Tuning a nanobody against a CarG family protein

The target was a protein of the CarG carbapenem self-resistance family, from an unclassified Paraburkholderia. Its binding site lay across several strands and the neighbouring loops and helical segments, mixing hydrophobic side chains with serines and positive charges.

The target sequence: MKPLLPARSLSLSLALAACCTLTYAAPAVQGARVIPVNNGINTLKLQGQHAMAVRAWRENFNAHGFDVVTMYVQDGGAKPGAWNIVPVFDHDAVKPEHLEIVASGGADCMLRDFRLVSAADGKSTSLVTATRDMGDSYADAAKVRFDYYVLTENDEGSAGHPRMYFEWKSSRTASRPYCDVNDAFRDELHLGPTSGQGGAGGE

The starting binder, a nanobody of 114 residues: QVQLVESGGGLVQAGGSLRLSCAASGSDSDFPNVGWYRQAPGKQRELVAAIIVWFMILYADSVKGRFTLSRDNAKNTVYLQMNSLKPEDTAVYYCNVQSRDDYWGQGTQVTVSS

The predicted pose of the binder on its target:
Amino acid sequence: MKPLLPARSLSLSLALAACCTLTYAAPAVQGARVIPVNNGINTLKLQGQHAMAVRAWRENFNAHGFDVVTMYVQDGGAKPGAWNIVPVFDHDAVKPEHLEIVASGGADCMLRDFRLVSAADGKSTSLVTATRDMGDSYADAAKVRFDYYVLTENDEGSAGHPRMYFEWKSSRTASRPYCDVNDAFRDELHLGPTSGQGGAGGE
Amino acid sequence: QVQLVESGGGLVQAGGSLRLSCAASGSDSDFPNVGWYRQAPGKQRELVAAIIVWFMILYADSVKGRFTLSRDNAKNTVYLQMNSLKPEDTAVYYCNVQSRDDYWGQGTQVTVSS
């Protein structure tokens, strides 16, 4: 029989000390909003174009299930009204193109996750991924690398790229090790979670 | 090749203001990530302020509301306006720009006296 978590004790007792230490921190990155990407179909706009993100759980029947996210823009190709994939072009010289984004980890910590971030004016979009080294275990802090991508438009029609894609621009190692990469997003970049919140990051 | 020249440091009394400048020279004037870091004696270098992928602006909690990061793409220059300076802001300030490669300035000293 699984014990029920008493909502009263969690809301009253355990939060008080942590809340006091966090009450004066400003959580939001300036000039930007985190775009929510919840499980299922997410309707959104990318550079004024109709778009969607589909996030689906790949069940593994243990702690190592993972999310797969695919992104699409309407009218991003030769056929009007058609949906086109918005891929990610990485720095990897061997396999630079990826059609999906993965969020994954174990029971204790997420080792890979992402943020989709829009400029306040809606004219720029970034994908930021965080990847932790395996380290000694899923539960141990290890080095986290951020990779920064910018949504790029292929207005000139150069062969080999669709009209919209996320283009790698730079990487940076987090200032310290983390167990869960979502703590790195919060502490290093002030970017809140993409799912389960229902909104953009606060100000 | 990119070279960075910081200027604008110096000695200032608490409550005063300074404006740091970082002029980039070289063939590439389009850096997605720019920022300022600082290092006090015996401490690790820490982020002060950054612009990431041209639009995400970050400030260290200790400088929010007092410091303003900006860039002038026409002059290929990054600025840090530092207001309401405190003695704990005393450090060597380093400009950083990043694209494919990571470039650092030589540092400029800021000293805030009480």
């Amino acid at each position: 029989m699984k014990p029920l978590l008493p909502a009263r004790s969690l809301s009253l007792s355990l939060a008080l000390a942590a809340c006091c230490t966090l009450t004066y921190a400003a959580p939001a990155v300036q000039g930007a909003r985190v775009i929510p990407v919840n499980n299922g179909i997410n309707t959104l706009k990318l550079q004024g174009q109709h778009a969607m993100a589909v996030r689906a759980w790949r069940e593994n029947f243990n702690a190592h299930g993972f999310d797969v996210v695919t992104m699409y823009v309407q009218d991003g190709g030769a056929k009007p009204g058609a949906w086109n994939i918005v891929p990610v072009f990485d720095h990897d010289a061997v396999k630079p193109e990826h059609l999906e984004i993965v969020a994954s980890g174990g029971a204790d910590c997420m080792l890979r996750d992402f943020r989709l971030v829009s400029a306040a004016d809606g004219k720029s979009t970034s994908l930021v991924t965080a990847t932790r080294d395996m380290g000694d275990s899923y539960a141990d802090a290890a080095k986290v690398r951020f990779d920064y991508y910018v949504l790029t438009e292929n207005d000139e029609g150069s062969a080999g790229h669709p009209r919209m894609y996320f283009e790698w621009k730079s990487s940076r190692t987090a200032s310290r090790p983390y167990c869960d990469v979502n703590d790195a997003f919060r502490d290093e970049l002030h970017l809140g979670p993409t799912s389960g919140q229902g909104g953009a990051g606060g100000e | 090749q990119v070279q960075l020249v910081e200027s604008g440091g110096g000695l200032v009394q608490a409550g005063g203001s300074l404006r740091l400048s970082c002029a980039a020279s070289g063939s590439d004037s389009d850096f997605p990530n720019v920022g300022w870091y600082r290092q006090a004696p015996g401490k690790q270098r820490e982020l002060v302020a950054a612009i990431i992928v041209w639009f995400m602006i970050l400030y260290a909690d200790s400088v929010k509301g007092r410091f303003t990061l900006s860039r002038d793409n026409a002059k290929n220059t990054v600025y840090l306006q530092m207001n309401s300076l405190k003695p704990e802001d005393t450090a060597v300030y380093y400009c950083n720009v990043q694209s494919r490669d990571d470039y650092w300035g030589q540092g400029t000293q800021v000293t805030v006296s009480s």

All structures and effects here were predicted by a model, and none was checked by experiment. Numbering runs sequentially along each chain, without an antibody scheme.

At the start, the nanobody's CDR2 loop spread over target residues including Val117, Tyr148, Val150 and Leu191, while CDR1 and CDR3 met the strand from Trp168 to Arg172. Each trial made replacements in the working design, meaning the best nanobody so far, and was compared with it.

Trial 1 made Tyr59→Glu + Asn96→Tyr, and predicted affinity decreased sharply. Tyr59 had rested against the target's Gln30, and Asn96 had hydrogen-bonded to its Arg172. The variant could not be placed reliably on the target, so neither replacement could be singled out.

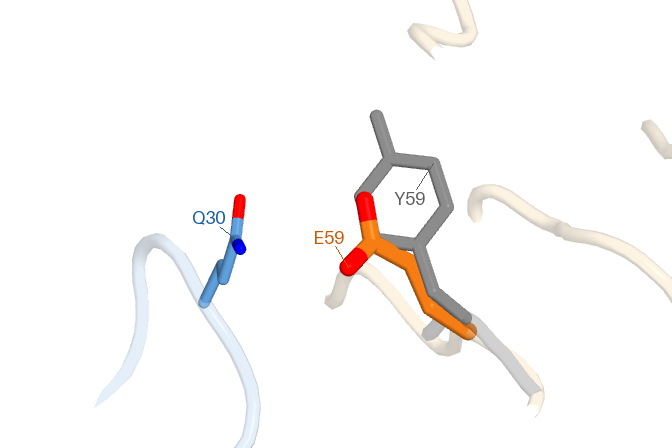
Tyr59→Glu near target Gln30, laid onto the earlier pose, with the old side chain gray, the new one orange and target residues blue. Each close-up shows one of several predicted models, with close polar atoms joined by dashes; only those that persist from model to model count as bonds in the text.

Trial 2 made Tyr59→Ser, which left predicted affinity about the same. Serine lost the contact with the target's Gln30 and found no steady substitute. The ring thus seemed dispensable, pointing to the glutamate or Asn96→Tyr as the trouble in the first trial.

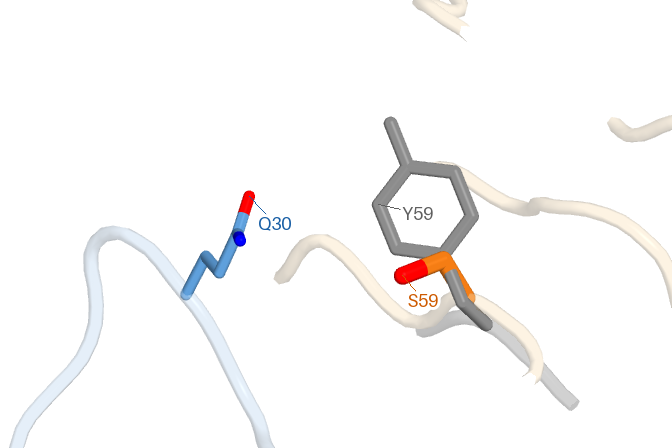
Tyr59→Ser beside target Gln30.

In trial 3, Asp102→Ser was strongly disfavored by the calculation. The aspartate, in CDR3, had formed a salt bridge with the target's Arg172, and no dependable pose emerged without it. A small, uncharged serine probably offered that arginine too little to hold.

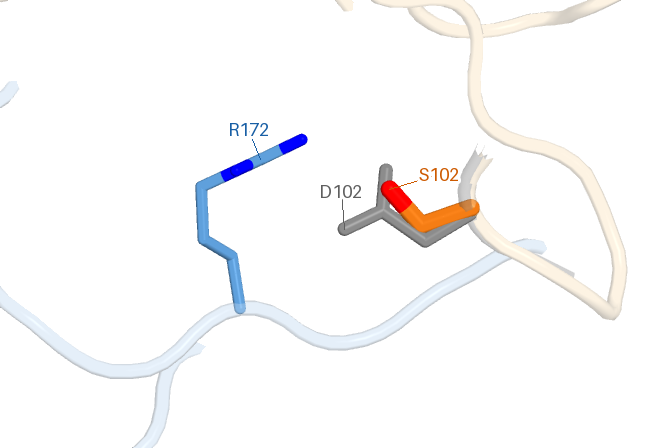
Asp102→Ser near target Arg172, laid onto the earlier pose.

Trial 4 combined Leu58→Tyr + Ser99→Gly and was predicted to improve binding. Leu58 had touched the target's Val29 and Leu189, whereas tyrosine lay against its His190, plausibly a good partner for an aromatic ring. Position 99 only grazed the target before and after. As the pose shifted, the binder's Pro32 and Asn33 moved from the target's Lys169 and Ser170 to Tyr148, which the binder's Ile52 left. The binder's Leu47 also reached His190. Both replacements entered the working design, their contributions unseparated.

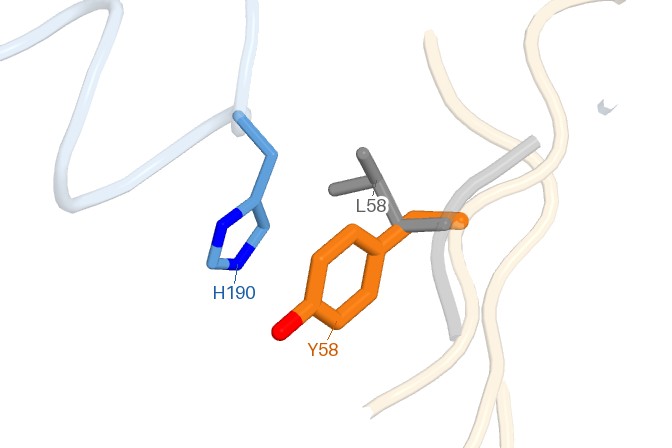
Leu58→Tyr beside target His190, with the old binder laid onto the new pose.

Trial 5 made Trp54→Phe, and predicted affinity was lower. In CDR2, tryptophan had contacted the target's Ser126, Tyr148, Tyr149, Val150 and Lys169. Phenylalanine kept all but Tyr149, and its single ring probably covered this broad patch less fully.

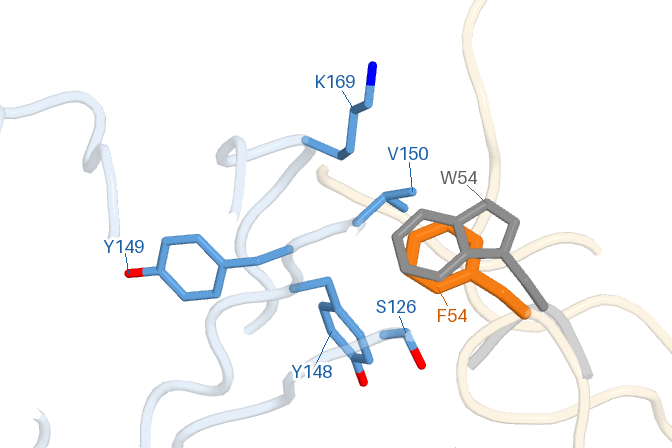
Trp54→Phe among target Ser126, Tyr148, Tyr149, Val150 and Lys169.

With Phe55→Leu in trial 6, the modelled interface improved. Leucine retained the target's Val117, Ser124 and Thr125, gave up Ala119 and Ser126, and picked up Ser118. The pose moved, bringing the binder's Ile52 against target Leu191 and the binder's Ile57 against target Val29. A smaller hydrophobic side chain may have let the whole loop settle better. Leu55 was carried forward.

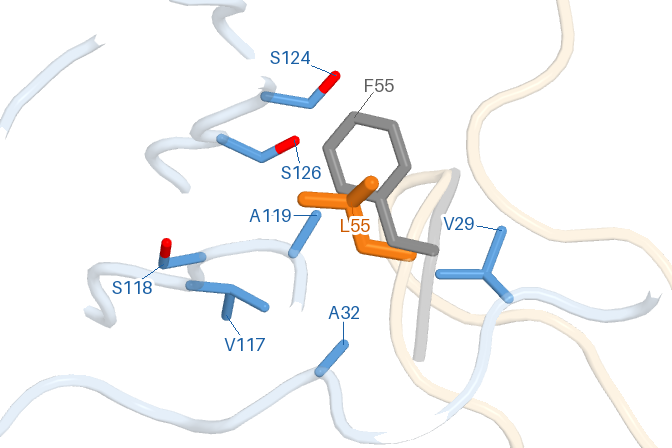
Phe55→Leu near target Val117, Ser118 and Ser124, with the old binder laid onto the new pose.

Trial 7 paired Leu55→Gln + Met56→Leu, and predicted affinity decreased. Leu56 kept methionine's target partners, Ala32, Arg33, Val117 and Leu191, while Gln55 touched only Val117 and Ala119. In the shifted pose, the binder's Val53 lost its backbone hydrogen bond to target Ser126 and its packing against Tyr148, and the binder's Ile57 left target Val29. The polar glutamine may have unsettled the loop, though either replacement could have contributed.

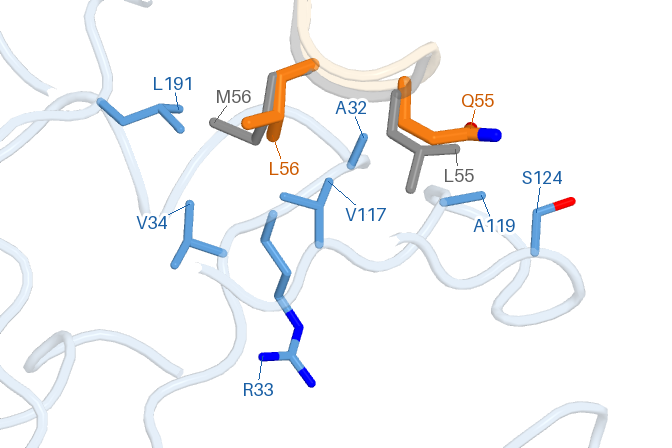
Leu55→Gln + Met56→Leu near target Ala32, Val117 and Leu191, with the old binder laid onto the new pose.

Trial 8, Gly99→Ala, was neither favored nor disfavored by the calculation. Although the pose moved, alanine merely brushed the target's Ser170, Ser171 and Arg172, as glycine had. The extra methyl group apparently added little, and glycine stayed.

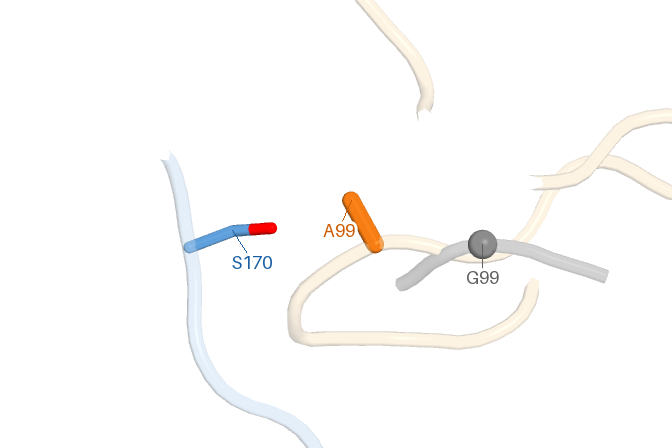
Gly99→Ala beside target Ser170.

In trial 9, Trp54→Arg + Tyr58→Gln was predicted to impair binding severely. Two aromatic groups were removed, one from the target patch around Tyr148 and Val150 and one from its His190. Flexible polar side chains may have been poor substitutes, but the pose was too uncertain to show how.

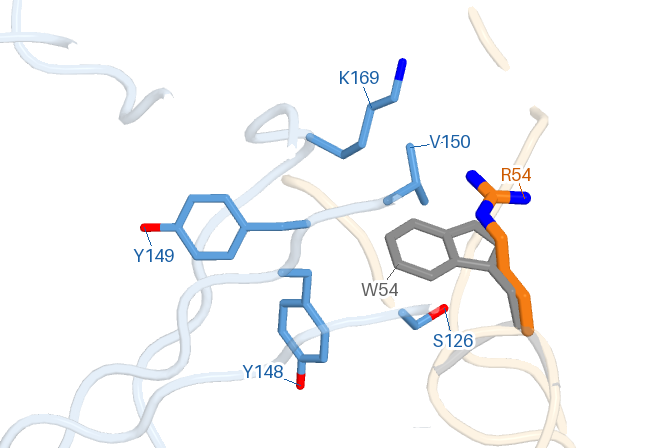
Trp54→Arg near target Tyr148, Val150 and Lys169, laid onto the earlier pose.

Trial 10 made Trp54→Leu, and predicted affinity was far lower. Tryptophan had spanned the target's Ser126, Tyr148, Val150 and Lys169, whereas the leucine variant found no convincing position. Hydrophobicity alone seemed insufficient here.

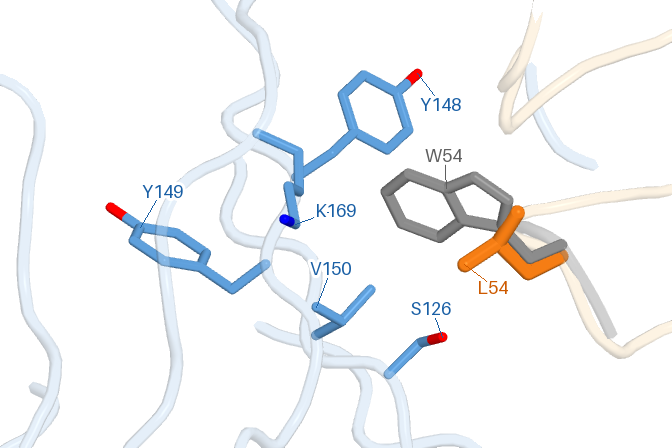
Trp54→Leu near target Ser126, Tyr148 and Val150, laid onto the earlier pose.

Tyr58→Pro, in trial 11, was heavily disfavored by the calculation. The ring that had met the target's His190 was gone, and the binder's placement became uncertain. Proline also restricts the backbone and lacks an amide hydrogen, so it may have distorted this end of CDR2.

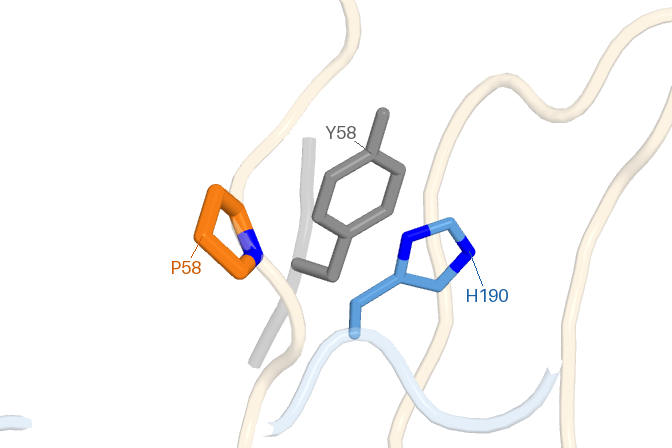
Tyr58→Pro near target His190, laid onto the earlier pose.

Trial 12 joined Ile57→Leu + Asp102→Leu, with predicted affinity essentially unchanged. In a shifted pose, Leu57 kept the target's Val29 and added Gln30, while Leu102 packed against Arg172 in place of the salt bridge. Leucine may have preserved a contact that serine could not, although Leu57 might also have offset a loss. Neither was kept.

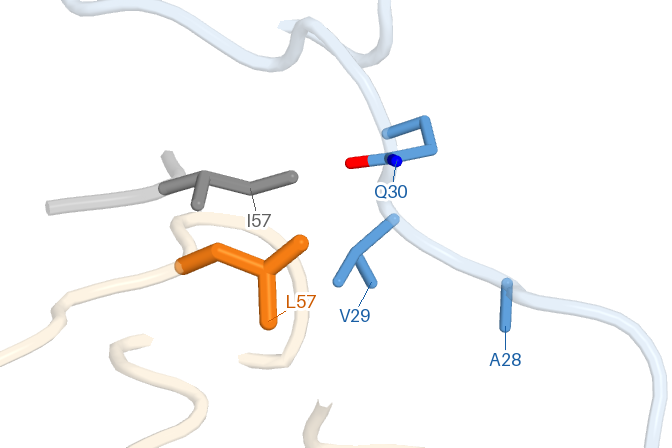
Ile57→Leu beside target Ala28, Val29 and Gln30.

Trial 13 made Tyr58→Ala, and the modelled interface deteriorated. Alanine still reached the target's His190 after the pose adjusted, but a methyl group presumably gave the histidine much less surface than a ring had.

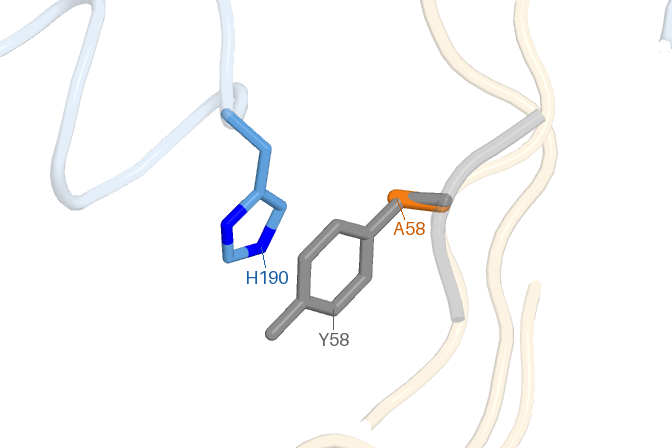
Tyr58→Ala beside target His190.

With Trp54→Asn in trial 14, predicted affinity decreased greatly. No trustworthy arrangement replaced tryptophan's packing around the target's Tyr148 and Val150. A small polar amide probably lacked both the reach and the flat surface this patch suited.

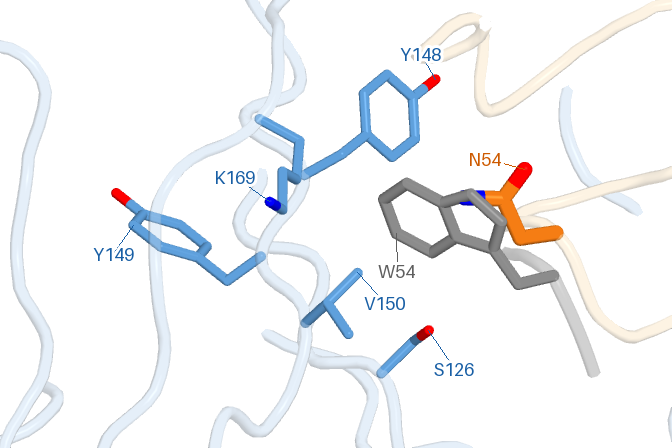
Trp54→Asn with target Ser126, Tyr148, Tyr149, Val150 and Lys169.

Trial 15 combined Asn33→Leu + Leu55→Ser and was predicted to impair binding greatly. Leucine could not reproduce Asn33's side-chain hydrogen bond to the target's Tyr148, and serine had less to lay against its Val117. With no reliable pose, the two possible losses could not be told apart.

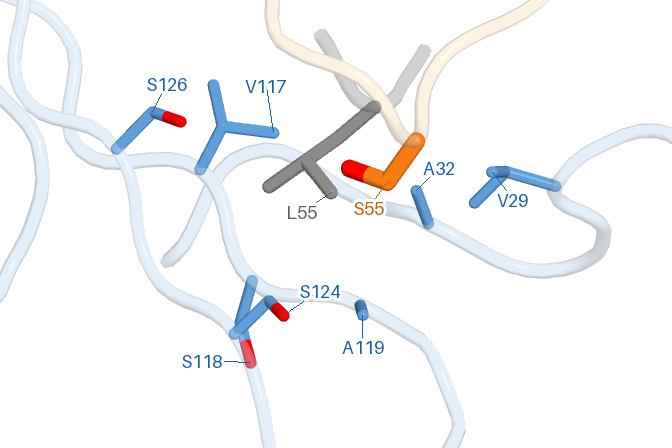
Leu55→Ser near target Val117, Ser118 and Ser124, laid onto the earlier pose.

In trial 16, Ile52→Val + Val53→Ser left predicted affinity roughly level. The pose shifted, but Val52 still met the target's Leu189 and Leu191. Ser53 lost valine's packing against target Val117, Val128 and Tyr148, while keeping the backbone hydrogen bond to Ser126 and adding another bond to it. The polar gain may have balanced the hydrophobic loss. The working design stayed as it was.

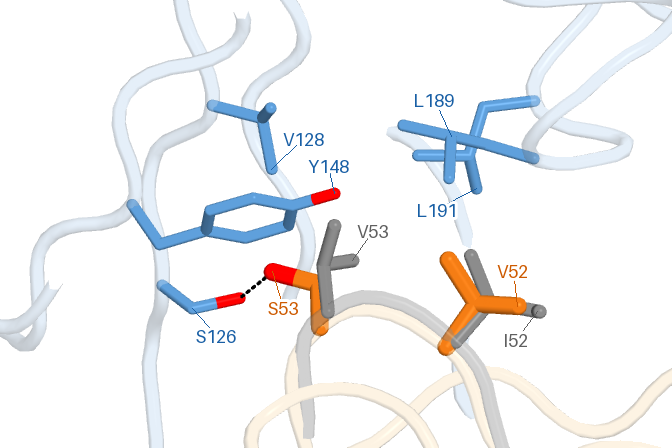
Ile52→Val + Val53→Ser near target Ser126, Val128 and Leu189, with the old binder laid onto the new pose.

Trial 17 made Asp28→Ile in CDR1, and predicted affinity increased. Neither side chain held a steady contact with the target, so local contacts did not explain the result. As the pose moved, the binder's Pro32 gained packing against target Ser170 and the binder's Arg100 gained a backbone hydrogen bond to it, while the binder's Leu47 left target His190. Ile28 joined the working design.

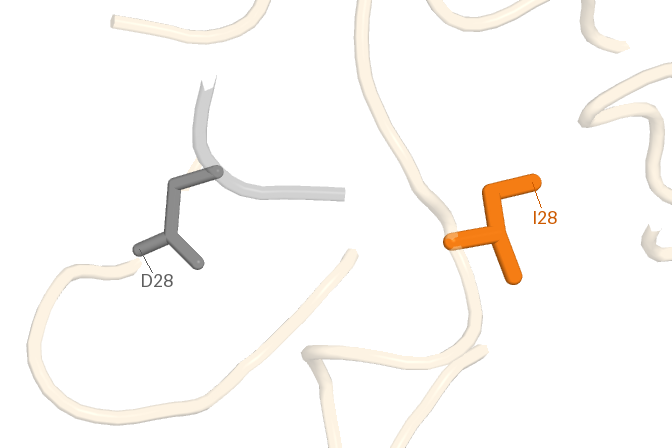
Asp28→Ile, with the old binder laid onto the new pose and no target residue close enough to draw.

Trial 18 made Gly99→Ser, and predicted affinity hardly changed. Serine gained a backbone hydrogen bond to the target's Arg172 and the binder's Leu47 returned to target His190, but the newly gained contacts with target Ser170 disappeared. These changes may have cancelled out, and glycine remained.

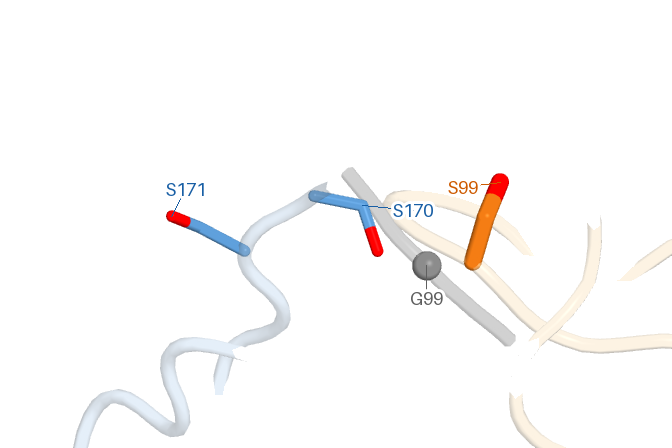
Gly99→Ser beside target Ser170 and Ser171.

The best design was the one from trial 17, carrying Asp28→Ile + Phe55→Leu + Leu58→Tyr + Ser99→Gly. Its predicted affinity was far higher than the starting nanobody's, and its interface was modelled with confidence.

Its sequence: QVQLVESGGGLVQAGGSLRLSCAASGSISDFPNVGWYRQAPGKQRELVAAIIVWLMIYYADSVKGRFTLSRDNAKNTVYLQMNSLKPEDTAVYYCNVQGRDDYWGQGTQVTVSS

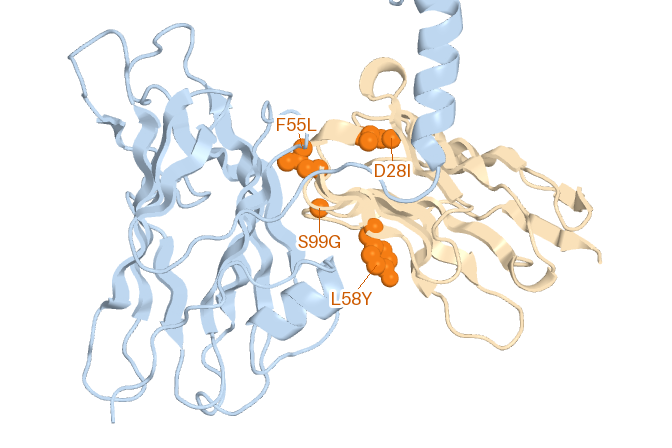
The whole final complex, with the target pale blue, the binder pale orange and side chains that differ from the start as orange spheres.

Against this target, the predictions favored a largely hydrophobic CDR2 with well-matched side-chain sizes. Binder position 54 preferred tryptophan, lying over the target's Tyr148, Val150 and Lys169, to every alternative tried. Position 55 preferred leucine to phenylalanine beside target Val117, and position 58 preferred tyrosine to alanine or proline against target His190. The binder's Ile52, Val53, Met56 and Ile57 completed this surface.

Around that core, the binder's Asn33 hydrogen-bonded to target Tyr148, its Arg100 paired backbones with target Ser171, and its Gln98 and Asp102 held target Arg172. Position 102 seemed to need a side chain able to engage that arginine, by charge or possibly by packing. Isoleucine was favored at 28 without any steady contact, while 59 tolerated serine and 99 accepted glycine, alanine or serine. The calculations argued against replacing Trp54, removing the ring at 58 or putting serine at 102. They also disfavored polar residues at 55, though those were tried only alongside other replacements.